Target, an ATP-dependent endonuclease from Planctomycetia: MKTISGVLATEDAPDLATLERAGRLLFVPLGGGDVVAHVGRFAPLQLPDFHLFDREIPPETERRELALRLVNARSGCRAVITTKRALENYLHPDCILEACGVELDQSDDRRHVPDAVARRLWEQQQKPIVWDDVPIRARRRLRDKAKRQLIHDAVSRMTPRLLRESDPHGEIRGWLTLIAELLGTPV

Starting minibinder: MNEYDDLDGVLIFLYHDDYDYDDDYYYDYDDDDGTATFYLNGKASDEAFEKHFKFIVEYLRKKKKKQQ

Predicted starting complex, target first:
């Protein structure tokens, strides 16, 4: 259950890893459930907090946009929502190819990347069973393999140049700037 | 007079759908860095969340004490 927080730390934020070691940051990945119900759970600590929401697809997108507004209405809190479907959509296709052996179209910001990688890995085996007919447990196992390759192998191959190509509007840099502001550190 | 006035740091919450846990919570401790990441199941009960909340508070206090 590895978070995409390692992507943020390795891309443009060597200071995040240093700040985490110094006890200035704590990463809290939160999976599943109703995101609106969880955004205020740690408010009693009265610590600055930053919330990153994957955009997903409708109807989840609208719930996350509501959660975003609720967080940003509070002082000392900042939230962002990704423009792309999820954090994996910010991985460059070249990094995915080198890590997983899979070619993905760079222009699709809405696809579920782990499923797309798992589907391609299955298709490369050239078995007579098509992906849609593969048993659910086998598809899940291939998706979990794809997630591990994306998190560990594809992320480590990202460079500043590749990040500029996959994130041309600088969303990730903007997120790091907001975190730095919450720390009281000038950018 | 807040019970948590002694805490420092910034919390970074990541709402990523690929967090498919079996447990109510999980943490990953990095031996090299002495850091931990706290993975919370959003479907957990309020009682389980209160346990996670208290464990996170204890971690933050311990980390601050060690850094002083």
């Amino acid at each position: 259950m590895k978070t995409i927080s390692g992507v943020l730390a390795t891309e443009d934020a060597p200071d995040l890893a240093t700040l985490e070691r110094a006890g200035r940051l704590l990463f809290v990945p939160l999976g599943g459930g109703d995101v609106v119900a969880h955004v205020g759970r740690f408010a009693p600590l009265q610590l600055p907090d930053f919330h990153l929401f994957d955009r997903e697809i409708p109807p989840e997108t609208e719930r996350r946009e509501l959660a975003l507004r609720l967080v940003n209405a509070r002082s000392g809190c900042r939230a962002v929502i990704t423009t792309k479907r999820a954090l994996e959509n910010y991985l460059h296709p070249d990094c995915i190819l080198e890590a997983c052996g899979v070619e993905l179209d760079q222009s699709d910001d809405r696809r579920h990347v782990p499923d797309a990688v798992a589907r391609r890995l299955w298709e490369q085996q050239q078995k007579p069973i098509v992906w849609d007919d593969v048993p659910i447990r086998a598809r899940r196992r291939l998706r979990d393999k794809a997630k591990r390759q994306l998190i560990h192998d594809a992320v480590s191959r990202m460079t500043p140049r590749l990040l500029r190509e996959s994130d041309p509007h600088g969303e990730i840099r903007g997120w790091l700037t907001l975190i730095a502001e919450l720390l009281g550190t000038p950018v | 007079m807040n019970e948590y006035d002694d805490l420092d740091g910034v919390l970074i919450f990541l709402y990523h759908d690929d967090y498919d846990y079996d447990d109510d919570y999980y943490y990953d401790y990095d031996d090299d860095d002495g850091t931990a990441t706290f993975y919370l199941n959003g479907k957990a009960s309020d009682e389980a969340f209160e346990k996670h909340f208290k464990f996170i508070v204890e971690y933050l206090r311990k980390k601050k004490k060690k850094q002083q």

All structures and binding outcomes here were predicted by computation, not measured.

## Candidate 1

With F53->L, the complex was likely about as tight as with the starting design, which remained the incumbent. Either side chain at this binder helix position lay against target F42 and L45, suggesting that the patch did not need an aromatic partner here.

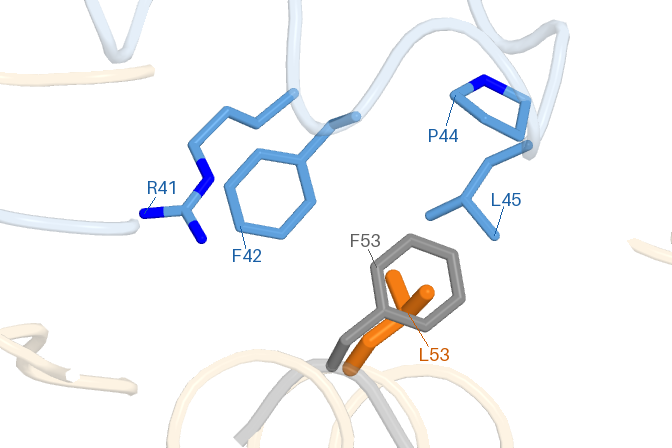
F53->L beside target F42 and L45, with the old side chain gray, the new one orange and target residues blue. Each close-up shows one of several predicted models, with close polar atoms joined by dashes; the text follows the consensus of the predictions, so the two can differ.

## Candidate 2

Grafting F13->Y + Y21->F + A36->R + K43->V onto the incumbent loosened its predicted grip. On the binder's first strand, Y13 kept phenylalanine's contacts, including target V28 and F42, and added L30. Burying a hydroxyl there may have been costly, but no change was isolated.

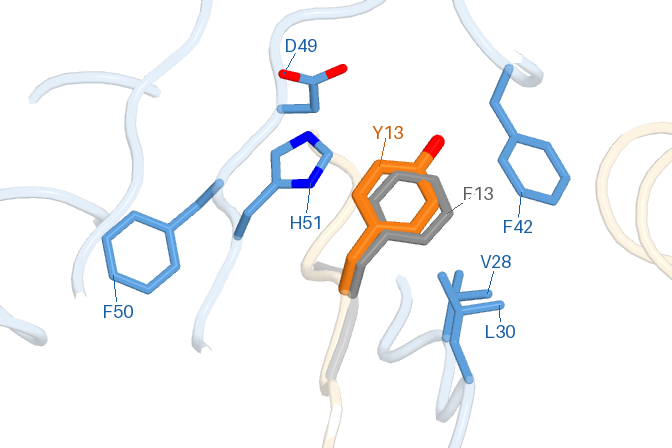
F13->Y among target V28, L30, F42 and H51.

## Candidate 3

According to the structural model, G9->K + L14->Y + I56->Y + K63->R sharply decreased binding. The binder could not be placed reliably. Its L14 had paired with the backbone of target V28 and L30, and its I56 had touched target F42. The tyrosines may have crowded these sites.

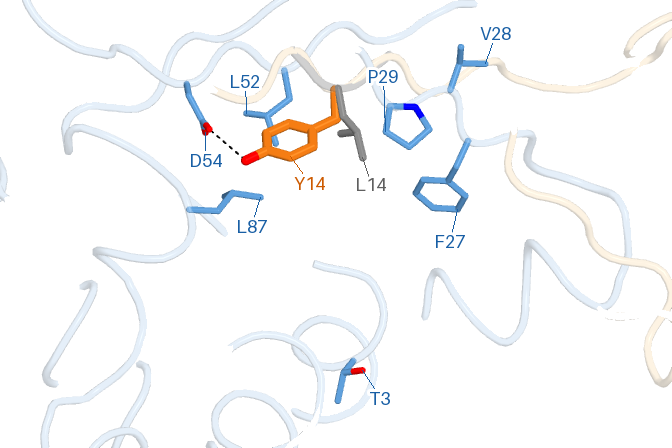
L14->Y near target F27, V28, P29 and L52.

## Candidate 4

Carrying D46->I, the binder formed a far weaker predicted interaction than the incumbent. D46, on the binder helix, had made a salt bridge to target R41. Isoleucine offered neither charge nor hydrogen bonding, which may explain why no dependable binding arrangement emerged.

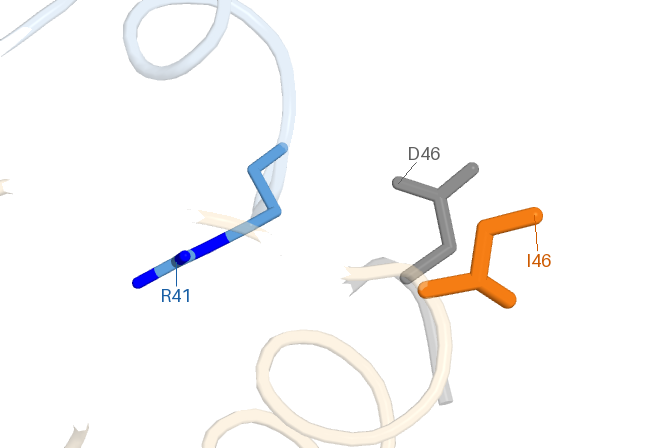
D46->I beside target R41.

## Candidate 5

The next change was D46->N, and predicted binding was essentially unaltered. A hydrogen bond to target R41 replaced the salt bridge. Set beside isoleucine, this suggested that a polar partner mattered more than the charge itself. The incumbent kept D46.

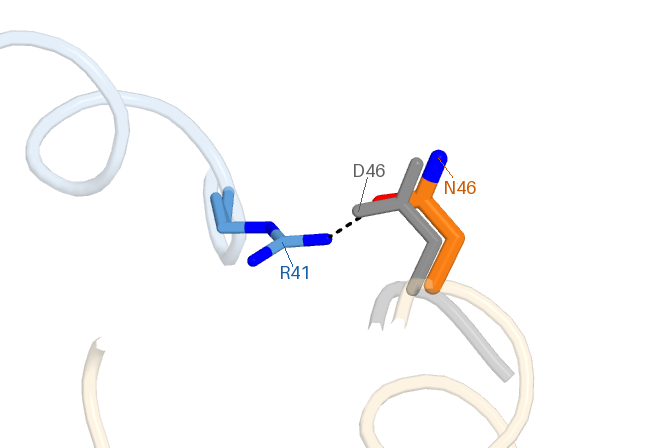
D46->N beside target R41.

## Candidate 6

Given L40->F, the candidate was expected to surpass the incumbent in binding, and replaced it. On the binder's third strand, F40 preserved backbone hydrogen bonds to target P29 and G31 and packing against L30, but lost V28 and F42. Binder L11 gained contact with target F42. Repacking may have helped, though the contacts gave no clear explanation.

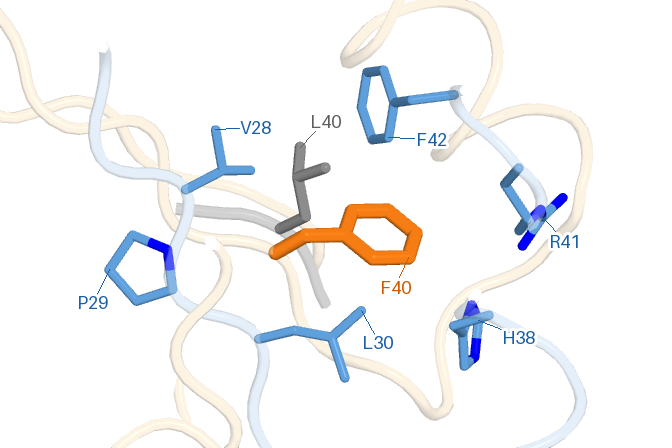
L40->F among target V28, P29, L30 and F42.

## Candidate 7

The complex bearing F40->M + F49->Q + Y59->M was likely looser than the incumbent's. Binder position 40 lost target P29 and L30; on the helix, position 49 lost target F42 and position 59 only grazed target L26. Removing these aromatic rings together probably thinned the hydrophobic packing.

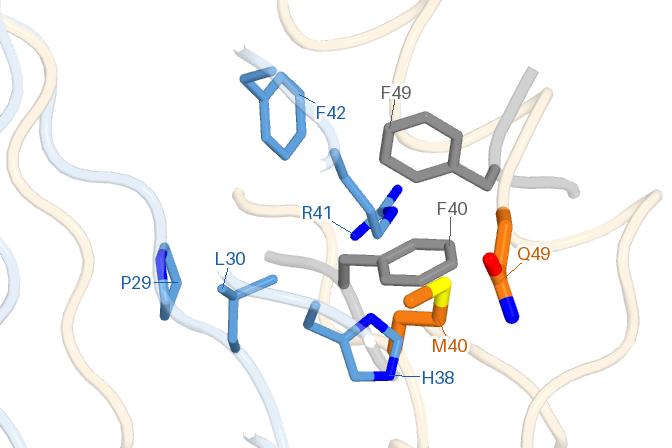
F40->M + F49->Q near target L30, H38, R41 and F42.

## Candidate 8

Grafting F13->V onto the incumbent improved its modelled grip, and the change was kept. Valine retained backbone pairing with target F50 and L52 and packing against V28, F42 and H51, giving up D49. A smaller, beta-branched side chain may have suited this strand better.

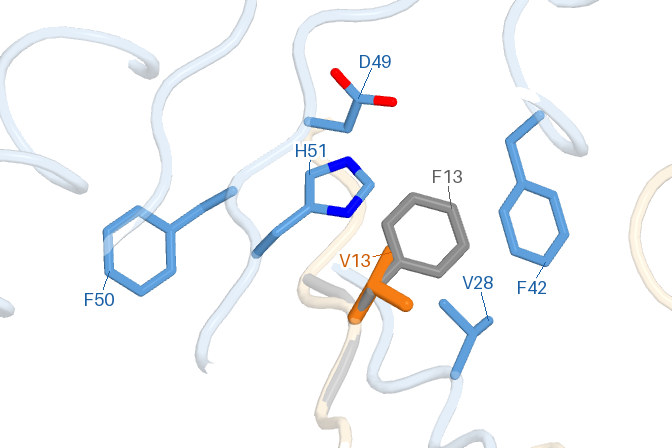
F13->V among target V28, F42, D49 and H51.

## Candidate 9

In the structural model, D33->N left binding about the same, and it was not kept. Both versions of this binder loop residue rested against target R21 without a salt bridge, so the charge seemed dispensable.

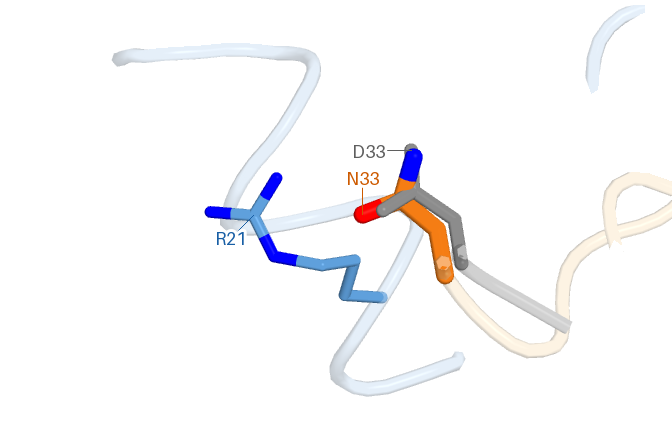
D33->N beside target R21.

## Candidate 10

Carrying V13->I + D28->E + H52->F + F53->L, the binder formed a stronger predicted interaction and became the incumbent. Its I13 additionally reached target L30. On its helix, F52 met target V28 and F42, where histidine had made no lasting contact. Binder E28 stayed off the interface, and L53 kept the same partners. Added hydrophobic packing plausibly helped, though no single change could be credited.

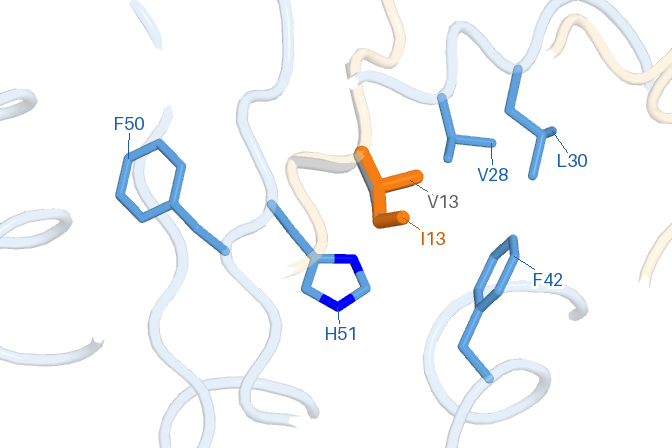
V13->I among target V28, L30, F42 and H51.

## Candidate 11

The next changes were M1->D + G9->N + I12->P + H16->F, and predicted binding declined steeply, leaving no trustworthy complex. Binder I12 had paired with the backbone of target L26 and V28, and binder H16 had hydrogen-bonded to target D54 and E88. Proline lacks a backbone NH and phenylalanine a polar side chain, so either could have contributed.

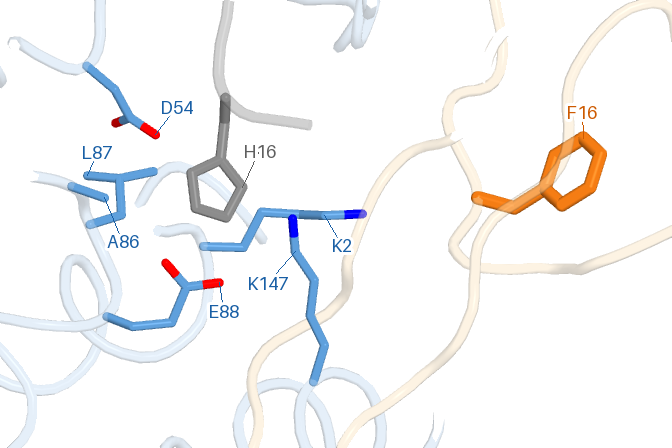
H16->F, overlaid on the earlier design's pose, near target D54, L87 and E88.

## Candidate 12

Given D18->H, the candidate was expected to bind about as well as the incumbent, which stayed. In this binder loop, histidine replaced a like-charge approach to target E56 with a hydrogen bond and packing. The contacts did not explain why this brought no gain.

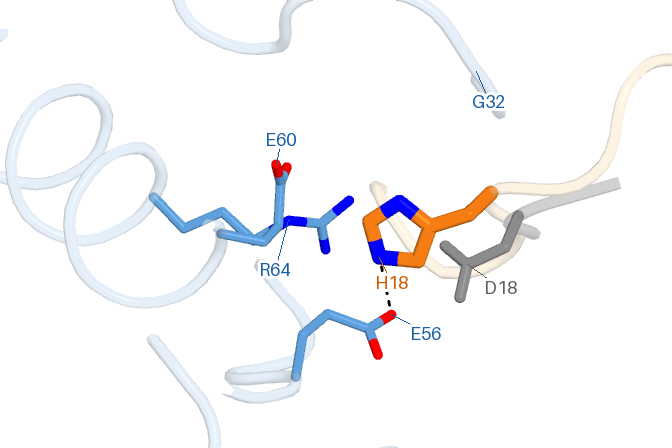
D18->H near target E56 and R64.

## Candidate 13

The complex bearing I56->L was likely no different in strength, so the incumbent stood. Both isomers reached from the binder helix to target L26, suggesting that this contact tolerated either branching pattern.

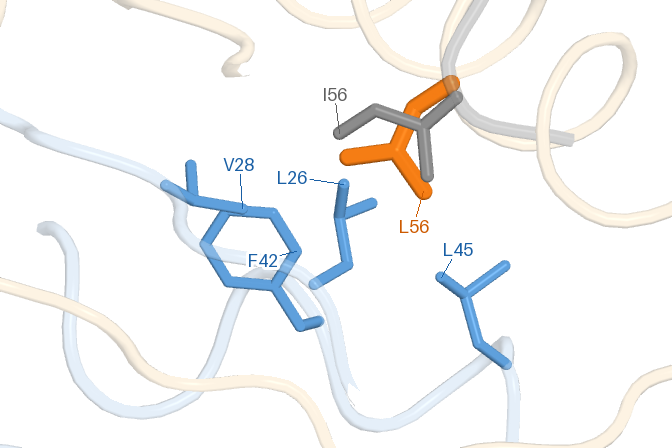
I56->L near target L26, V28 and F42.

## Candidate 14

Grafting G42->M + F55->K + E58->K onto the incumbent improved its computed grip, and all were carried forward. In a binder loop, M42 kept glycine's backbone hydrogen bonds and added packing against target L30, G31, G32, G33, V35 and H38. Neither helix lysine engaged the target consistently. Methionine filling unused space was the likeliest explanation, although it was not tested alone.

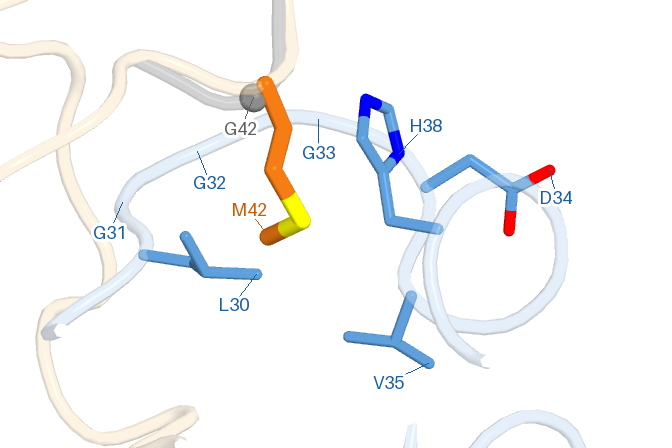
G42->M among target L30, G31, G32, G33, V35 and H38.

## Candidate 15

According to the structural model, L14->M + Y15->H + D46->N + Y59->S greatly decreased binding. Binder M14 and H15 preserved the strand pairing, while S59 largely let go of target L26. Binder N46, tolerated earlier, again hydrogen-bonded to target R41. These modest differences did not account for so large a drop.

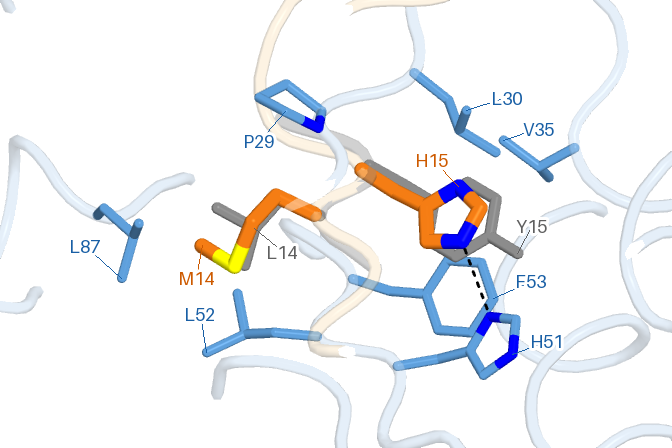
Y15->H + L14->M near target P29, L30, H51 and L52.

## Candidate 16

Carrying D18->L, the binder formed a weaker predicted interaction than the incumbent. Leucine removed the like-charge pairing with target E56, but lost a hydrogen bond to target H112 and settled against target P29. Neighboring loop contacts shifted too. Since histidine had been tolerated, the position appeared to prefer a polar residue.

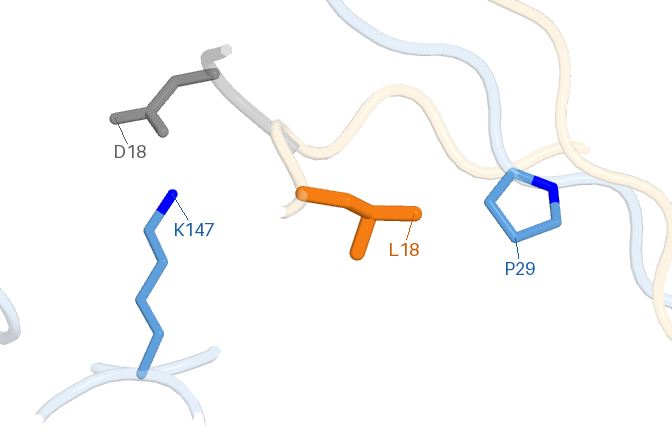
D18->L near target P29 and K147, with the old binder overlaid on the new pose.

## Candidate 17

The binder received I13->E + F38->G + I56->T, and predicted binding declined. Its E13 gained a hydrogen bond to target H38 but put a negative charge near target D49, beside hydrophobic L30 and F42. Binder G38 and T56 both lost contact with target L26. Repulsion, charge burial and lost packing could each have contributed.

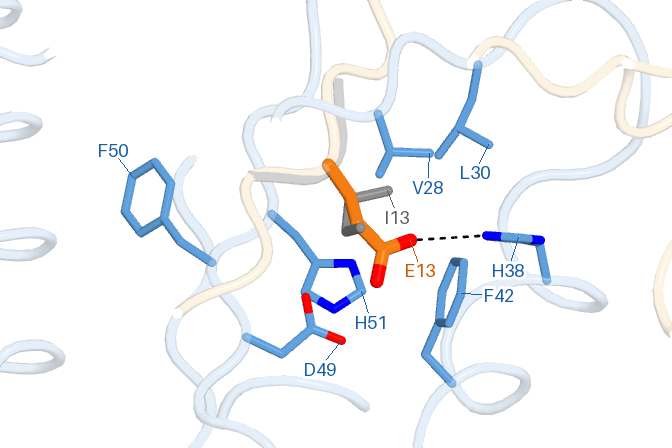
I13->E among target L30, H38, F42 and D49.

## What the predictions favored

Candidate 14 was the best overall, with far better predicted binding than the start: MNEYDDLDGVLIILYHDDYDYDDDYYYEYDDDDGTATFYFNMKASDEAFEKFLKKIVKYLRKKKKKQQ

It carried F13->I + D28->E + L40->F + G42->M + H52->F + F53->L + F55->K + E58->K, and its interface was modelled with confidence.

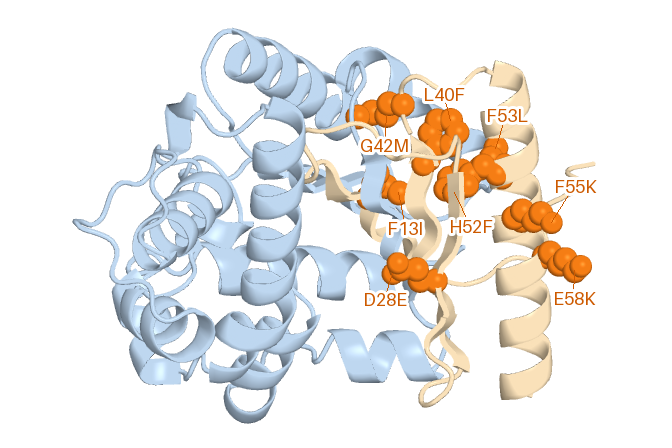
The final complex, with the target pale blue, the binder pale orange and side chains differing from the start as orange spheres.

The predictions favored a binder strand, positions 10 to 15, paired between target segments R24 to L30 and P48 to D54. Its side chains were largely hydrophobic, with valine or isoleucine preferred at 13. Binder positions 38 to 42 added backbone pairing, with phenylalanine favored at 40 and, less certainly, methionine at 42.

On the binder helix, the best design used hydrophobic or aromatic residues at 49, 52, 53, 56 and 59 to cover target L26, V28, F42 and L45. Polar residues were favored at binder 46, facing target R41, and at 18, and possibly at 16, facing target D54 and E88.

The clearest things to avoid were aliphatic replacements at binder 46 and 18. On evidence from combined changes only, the predictions also disfavored proline in the paired strand, an acid at 13, and stripping the aromatic rings from 15, 38, 40, 49 and 59 or swapping them for smaller side chains.